The binder covered a surface made largely of strands on a DUF6934 family protein from an unclassified Flavobacterium. Phenylalanine and isoleucine side chains formed a hydrophobic patch there, bordered by a helix and by polar, partly charged loops.

Target sequence: MNFSIYKLYPNDDFTVFQFVSLGSKGQILKVIRFYPTSNPKVYNLGLADVRYVDEKEGVITVDDQRVSNNGDIEKIMRTVASSICIFGQHYPDIFVLFGSGSPVRRRLYRMIMQKYFVEISKTFILFGAKRQDDGKIVNVPFCFNVNGDGFFIKFNI

Starting binder, 63 residues: MLEELRSMISKIKNGDGVTDREIIRVLSRGYRQAVSEIPRGSSKELINEYISLVAELFQLYLN

Modelled complex:
């Protein structure tokens, strides 16, 4: 079955992906960014609206306090999943830490991951993530920590 | 597969020289097997053992 995604426009090292959300609020430019954590085996994934792009300096400025709602959350999540696959093909040993942000956003992501767990697990390795008191992030089995602080996800080649 | 997971966990804990790629390969196979046991109707004990070993291996990888 074909599930539509938005076209992704990657940067040279496949760590930044732009796409245009099309929906009830028109065209909204969005960016997916994979950026390092203090653990070299783990990158963060961030999804945000693009405020402007400085093409001369190669800088993308985002609106990270809001994510606009164009009525297309499932298409966006499939687009994010596609970017995780592309990233994983270029960075096969790195896990992606996903689901940081507002409590509303964490709850939304959790509901989507729960709803599609079986489908997601065919293609991805998925663990829950939990922040400890010392600031470290450890994994938990996904099925036992649905109220955790985010998720580790990796394309399972 | 359970023995392969246990063997890799033991190697890491003993300080044996394993590469990140080797760890990921075992983790990937173990996760696939764990997920496949659910639709087979395998015992809760077997499924939980897989989940526990895969999570432990991933935690060692993160360290």
């Amino acid at each position: 079955m074909n599930f539509s995604i938005y076209k992704l426009y990657p940067n040279d090292d496949f760590t930044v992906f732009q796409f245009v959300s099309l929906g009830s609020k028109g065209q909204i430019l969005k960016v997916i960014r994979f950026y390092p954590t203090s653990n070299p085996k783990v990158y963060n994934l961030g999804l945000a609206d693009v405020r402007y792009v400085d093409e001369k300096e190669g800088v993308i400025t985002v609106d990270d306090q809001r994510v606009s709602n164009n009525g297309d959350i499932e298409k966006i999540m499939r687009t994010v999943a596609s970017s995780i696959c592309i990233f994983g093909q270029h960075y096969p040993d790195i896990f992606v830490l996903f689901g940081s942000g507002s409590p509303v956003r964490r709850r939304l992501y959790r509901m989507i991951m729960q709803k599609y767990f079986v489908e997601i697990s065919k293609t991805f390795i998925l663990f829950g993530a939990k922040r400890q008191d010392d600031g470290k992030i450890v994994n938990v089995p996904f099925c036992f920590n649905v109220n955790g602080d985010g998720f580790f996800i990796k394309f399972n080649i | 597969m359970l023995e392969e997971l246990r063997s890799m966990i033991s190697k890491i804990k003993n300080g044996d020289g394993v590469t990140d790629r080797e760890i990921i390969r075992v983790l990937s196979r173990g996760y696939r097997q764990a997920v496949s046991e659910i639709p087979r109707g395998s015992s809760k004990e077997l499924i939980n053992e897989y989940i526990s070993l895969v999570a432990e291996l991933f935690q060692l990888y993160l360290n």

The binder's second helix laid I24 and L27 against target F95, set Y31 against target S121 and I125, and paired D20 with target K41. Its third helix brought V54 and F58 onto target F127, while Y61 and L62 reached the loops.

Structures and outcomes alike were computed, not measured, each effect on binding being judged from a predicted interface. Every mutant was made from the best design so far, called the incumbent.

## Mutant 1: A55Q

Against the incumbent, A55Q was predicted to tie on binding. In the binder's third helix, alanine had touched target P141 and hydrogen bonded through its backbone to target N139. The longer glutamine reached target F127 as well, but that hydrogen bond disappeared and binder I51 left target P141. Gains and losses may have cancelled, and the starting design stayed.

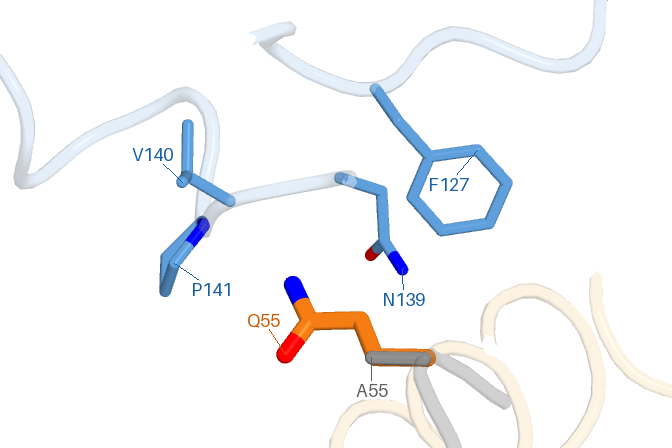
A55Q, with the old side chain in gray, the new one in orange, and target F127, N139, V140 and P141 in blue. Each close-up shows one of several predicted models, with close polar atoms joined by dashes; only those that persist from model to model count as bonds in the text.

## Mutant 2: Y31W

With Y31W made, recognition of the target was expected to improve. Tyrosine had hydrogen bonded to target S121 and the backbone of L126. Tryptophan bonded instead to the target backbone at S121 and F124, kept the packing against S121 and I125, and extended it to L126. The indole probably suited this spot by combining a broad nonpolar face with an NH that can donate to backbone carbonyls. Y31W was carried forward.

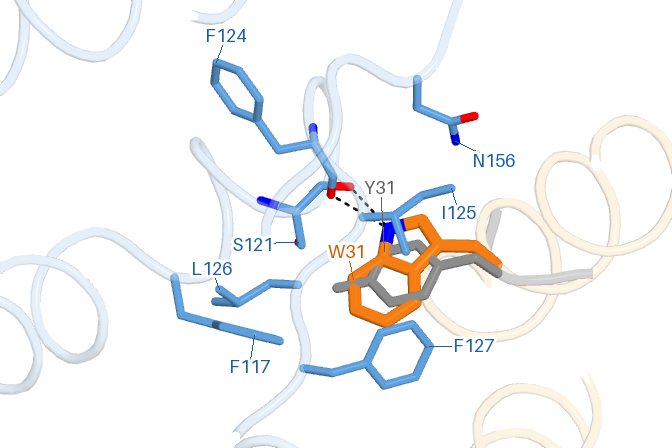
Y31W beside target S121, F124, I125 and L126.

## Mutant 3: A55T+F58L

In silico, the affinity of A55T+F58L improved over the incumbent. Threonine kept the backbone hydrogen bond to target N139 and added packing against F127 and P141. One turn along the third helix, leucine held phenylalanine's contacts with target F95, F127 and N139 but gave up F152. Binder W31 also reached target F127, while binder Q59 and Y61 lost some side-chain contact.

More bulk at one position and less at the other may have seated the helix better, though neither change could be credited alone. Both were kept.

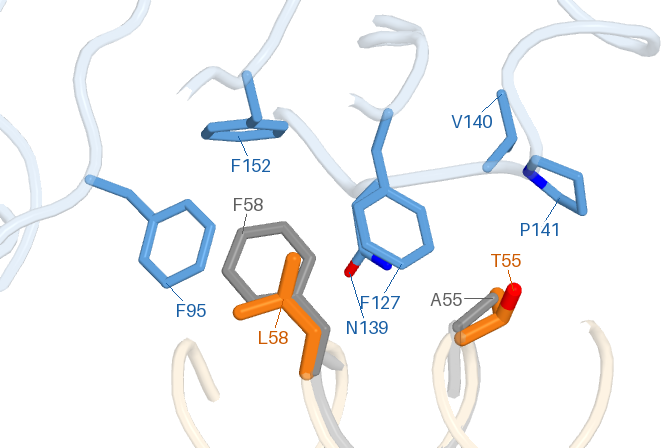
A55T+F58L among target F95, F127, N139, P141 and F152.

## Mutant 4: W31L

With W31L on the binder, predicted affinity decreased sharply relative to the incumbent. Tryptophan had spanned target S121, I125, L126 and F127, whereas leucine touched only I125 and had no side-chain donor for the target backbone. Binder R32 also lost its hydrogen bond to target N156. Hydrophobicity alone seemed insufficient here, and W31 stayed.

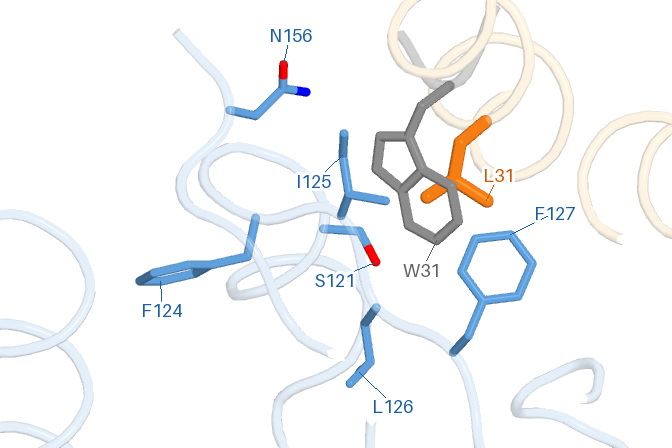
W31L with target S121, I125, L126 and F127.

## Mutant 5: W31Y+L58F

The thing to know about W31Y+L58F was that it weakened the modelled interaction. These reversions left A55T as the only difference from the start. Tyrosine recovered its earlier hydrogen bonds in place of tryptophan's, and phenylalanine regained target F152, but binder T55 came off target F127. Threonine evidently could not supply the accumulated gain by itself. Neither reversion was kept.

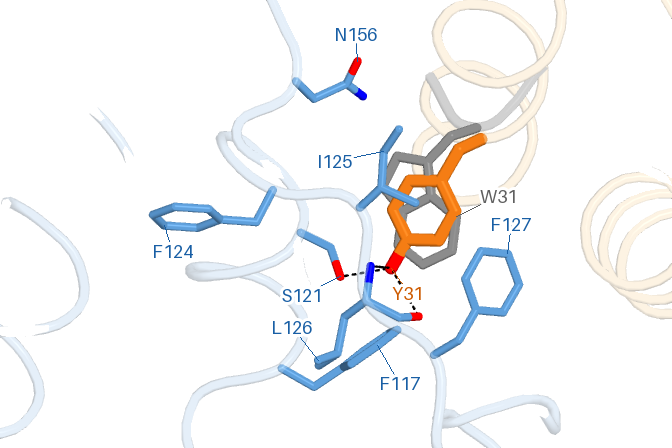
W31Y next to target S121, F124, I125 and L126.

## Mutant 6: Q59F

Q59F likely tied with the incumbent on computed binding. Glutamine, in the third helix, had hydrogen bonded to the backbone of target N139. Phenylalanine gave that up and leaned on target V138, while the bond from the binder's own backbone to N139 survived. This looked like an even trade of polar for nonpolar contact, and Q59 remained.

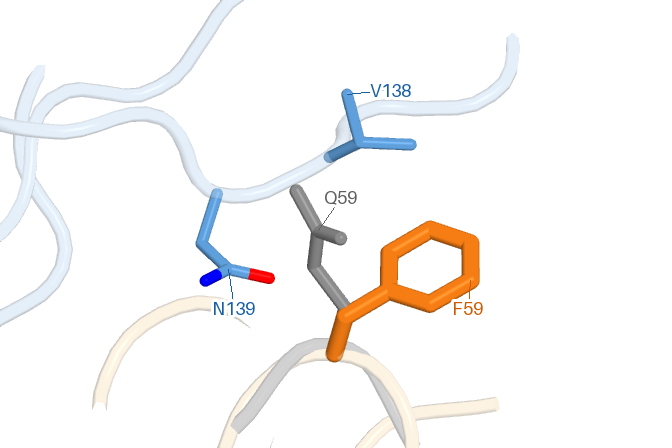
Q59F beside target V138 and N139.

## Mutant 7: R25D

Once R25D was made, recognition was predicted to continue essentially unaltered. Neither arginine nor aspartate at this second-helix position made lasting contact with the target, which probably explained why a charge reversal was tolerated. Binder S28 gained a backbone hydrogen bond to target N156 without evident benefit. The change was not adopted.

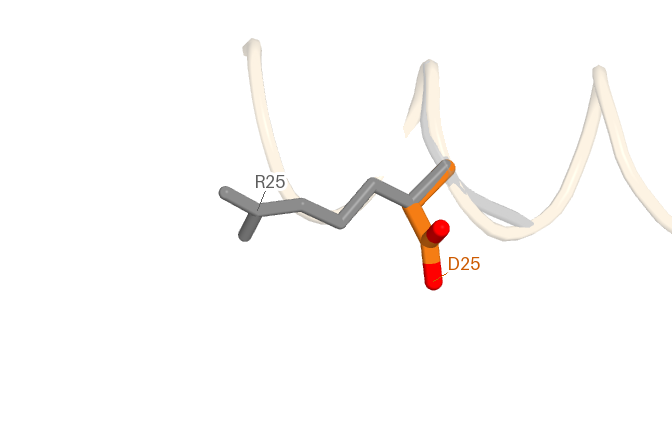
R25D, with no target residue near enough to draw.

## Mutant 8: P39V

The computed affinity of P39V improved over the incumbent. Proline, late in the binder's second helix, had no stable target contact, and valine only grazed target V118 and K122. Elsewhere, binder W31 gained packing against target F124, and binder S28 a backbone hydrogen bond to target N156.

Valine's own contacts hardly explained the gain. Proline lacks a backbone NH and constrains a helix, so removing it may have let this one settle against the target. P39V joined the incumbent.

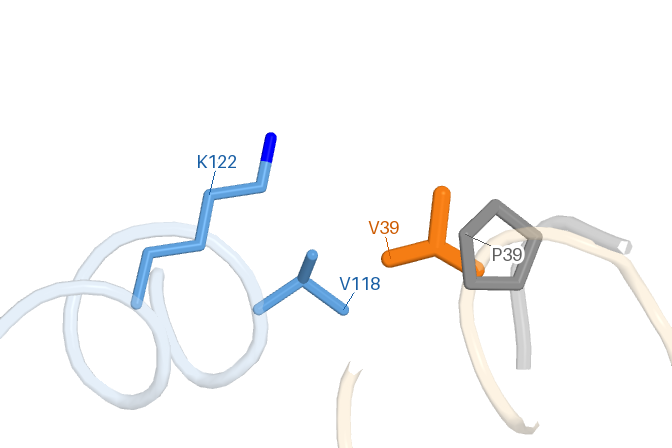
P39V near target V118 and K122.

## Mutant 9: W31Y+V54Y

For W31Y+V54Y, modelled affinity fell far below the incumbent's. Tyrosine at binder position 31 lost tryptophan's packing against target F124 and F127 and its hydrogen bond to F124. At position 54, tyrosine touched only target F127, as valine had. Binder L27, S28 and R32 also shed contacts. The smaller ring at 31, crowding at 54, or both could have been responsible, and the pair was dropped.

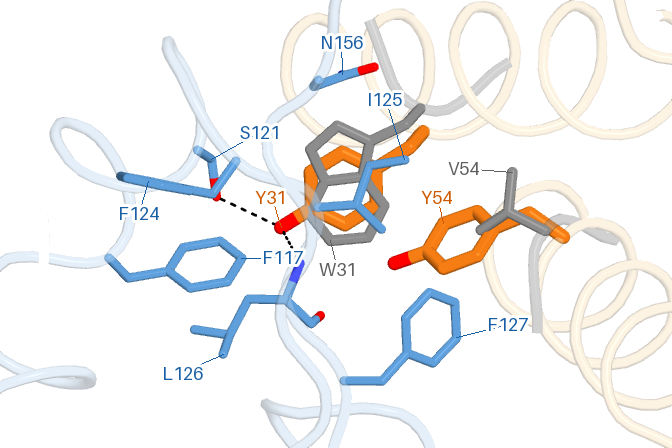
W31Y+V54Y with target S121, F124, I125, L126 and F127.

## Mutant 10: D20H

The main point about D20H was that it greatly weakened the predicted interaction. Aspartate in the second helix had formed a salt bridge with target K41, and the mutant could not be placed reliably on the target. Histidine is mostly neutral, so loss of that charge pairing was a plausible cause. D20 was retained.

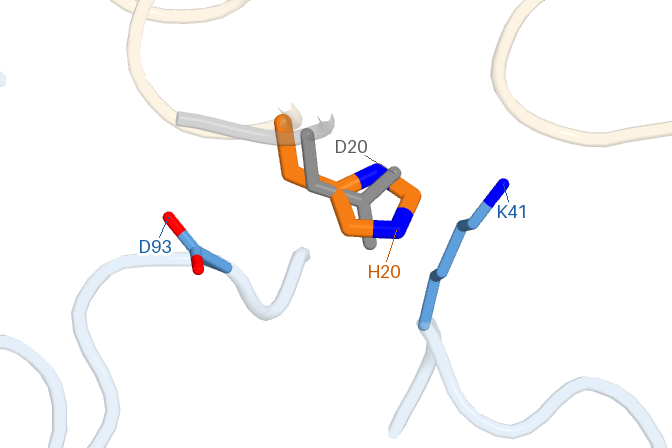
D20H with target K41 and D93.

## Mutant 11: Y61R

Against the incumbent, Y61R was predicted to lose heavily on binding. Near the binder's C terminus, tyrosine had rested on target K41, bonded to it through the binder backbone, and hydrogen bonded to the backbone of target D93. No dependable binding arrangement emerged with arginine. A flexible, positive side chain may have been a poor replacement for a ring lying against lysine. Y61 stayed.

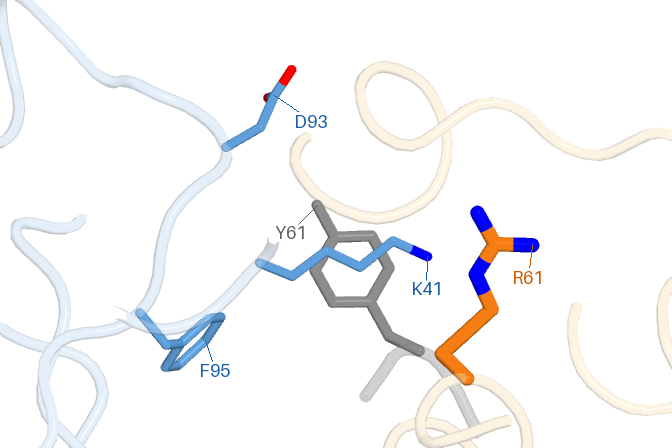
Y61R laid onto the earlier design's pose, with target K41, D93 and F95.

## Mutant 12: R21Q+L62E

With R21Q+L62E in place, recognition was expected to deteriorate severely. In the incumbent, binder R21 made a salt bridge with target D93, while binder L62 lay against target F152 and bonded through its backbone to target N39. The mutant's position on the target was uncertain. Removing a charge pair and putting a carboxylate beside an aromatic ring could each have hurt, and both changes were discarded.

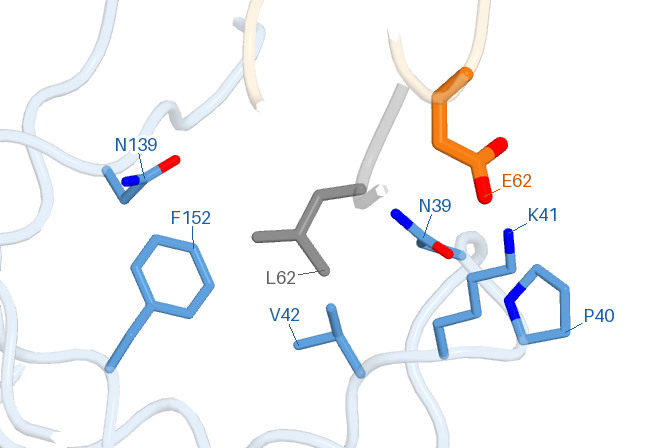
L62E laid onto the earlier design's pose, near target N39, K41, V42 and F152.

## Mutant 13: R21H+I24F

In silico, the affinity of R21H+I24F declined steeply. Histidine lost the salt bridge to target D93 and merely brushed target I157. Phenylalanine kept isoleucine's contacts with target D93 and K154 and added F95, but binder L27 lost target F95 and I125, and binder D20 parted from target K41.

The larger ring may have shifted the second helix, although its effect could not be separated from the loss of arginine. New contacts with target F117 apparently did not compensate, and the incumbent stood.

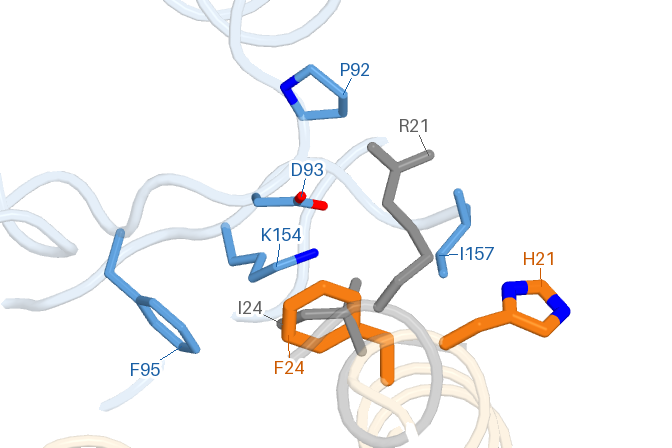
R21H+I24F among target D93, F95, K154 and I157.

## Mutant 14: Q59F

With Q59F on the binder that now carried V39, predicted affinity roughly matched the incumbent's. Phenylalanine again exchanged glutamine's hydrogen bond to the target N139 backbone for packing against target V138. The bond made by the binder's own backbone persisted, perhaps explaining the tolerance. Q59 was left in place.

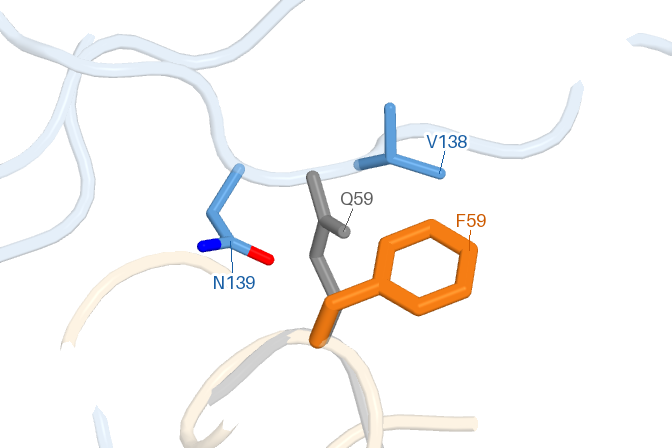
Q59F alongside target V138 and N139.

## Mutant 15: D20F+R32L

What mattered about D20F+R32L was that it left the computed interaction far weaker. Binder D20 had paired with target K41, and binder R32 had hydrogen bonded to the target backbone at N156 and I157. Nonpolar side chains could do neither job, and the mutant had no trustworthy pose. The result agreed with D20H but did not establish the cost of R32L alone. Neither change was kept.

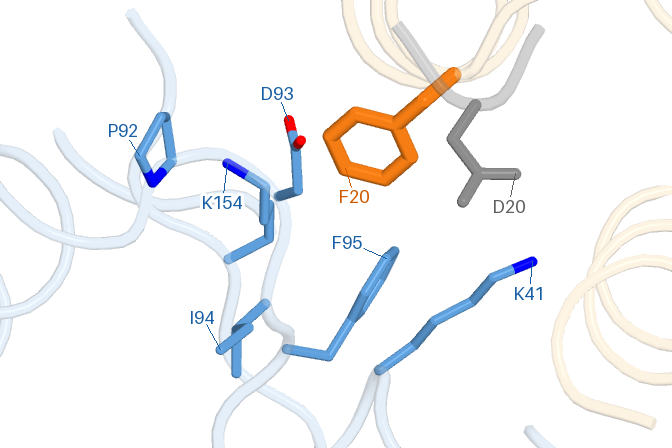
D20F with target K41, D93, F95 and K154.

## Mutant 16: W31M

W31M likely lost to the incumbent by a wide margin on modelled binding. Methionine touched target F127 but gave up the packing against S121, F124, I125 and L126, along with the hydrogen bonds to the target backbone. Binder I24, L27 and S28 lost contacts too. As with leucine, a nonpolar chain seemed unable to replace a flat ring bearing a donor, so W31 remained.

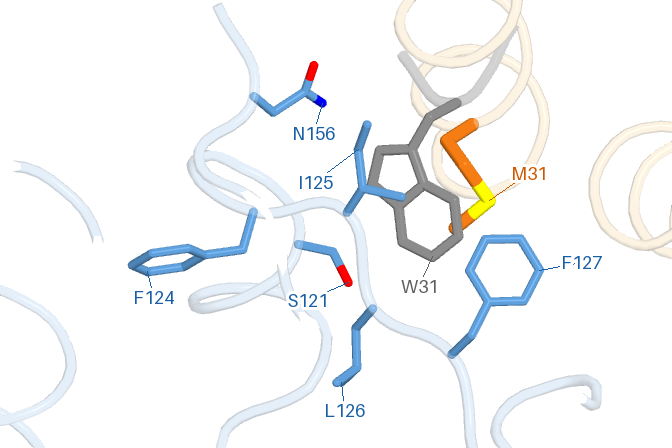
W31M beside target S121, F124, I125, L126 and F127.

## Mutant 17: Y61H

After Y61H, recognition was predicted to deteriorate greatly. Tyrosine's contacts with target K41 and D93 vanished, and the binder adopted a different pose, in which histidine touched target K7 and Y9 and hydrogen bonded to Y9. The shorter ring may have been unable to bridge the original loops. The change was rejected.

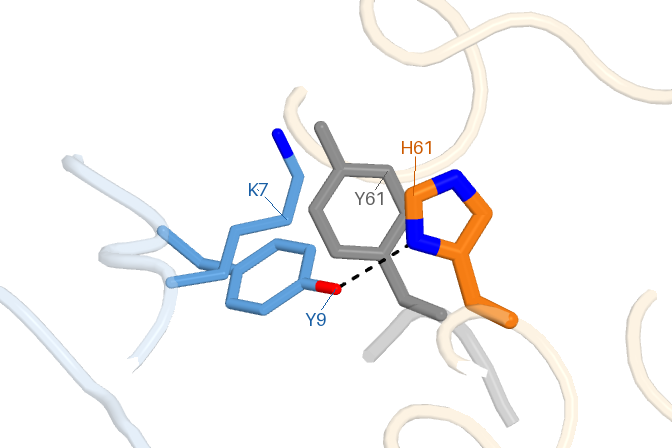
Y61H with target K7 and Y9, the old binder laid onto the new pose.

## Mutant 18: S28F+Q59M

The computed affinity of S28F+Q59M declined far below the incumbent's. Binder S28 had hydrogen bonded to target N156, and binder Q59 to target N139, but no convincing complex was found for the mutant. Since position 59 had tolerated phenylalanine, suspicion fell on the bulky ring replacing serine, though S28F was never tested alone. The pair was not carried forward.

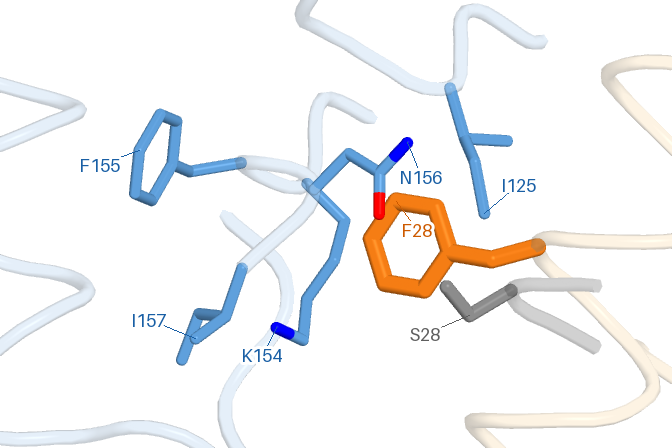
S28F near target I125, K154, N156 and I157.

## The resulting design

The best design overall was mutant 8, which carried Y31W+P39V+A55T+F58L. It was predicted to bind far better than the start, with a confidently modelled interface.

Final sequence: MLEELRSMISKIKNGDGVTDREIIRVLSRGWRQAVSEIVRGSSKELINEYISLVTELLQLYLN

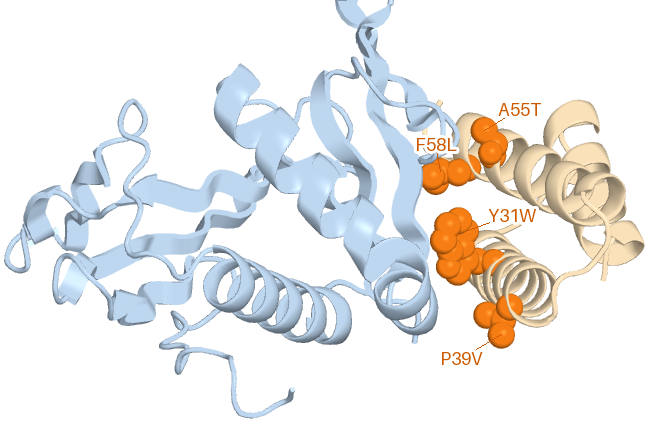
The whole final complex, with the target in pale blue, the binder in pale orange, and side chains that differ from the start as orange spheres.

## What the target wanted

The predictions favored tryptophan at binder position 31, where it covered target S121 and F124 through F127 and hydrogen bonded to the backbone. Leucine and methionine were far poorer, and tyrosine also fell short. Over the target's hydrophobic patch of F95, F127 and P141, they favored the modestly sized T55 and L58 as a pair, alongside binder L27, I51 and V54. Valine was preferred to proline at binder position 39.

Around that patch, the favored design kept complementary polar contacts: acidic D20 facing target K41, basic R21 facing target D93, and Y61 bridging those same target residues. The binder's small S28 and long R32 hydrogen bonded to the target's C-terminal loop. Single changes supported D20 and Y61, whereas the evidence for binder R21, I24, S28, R32, V54 and L62 came only from paired changes.

Binder position 25 tolerated aspartate and position 59 phenylalanine, with no predicted gain. The predictions argued against breaking the salt bridges or replacing W31 or Y61 and, more tentatively, against large aromatics at binder positions 24, 28 and 54 or an acid at 62.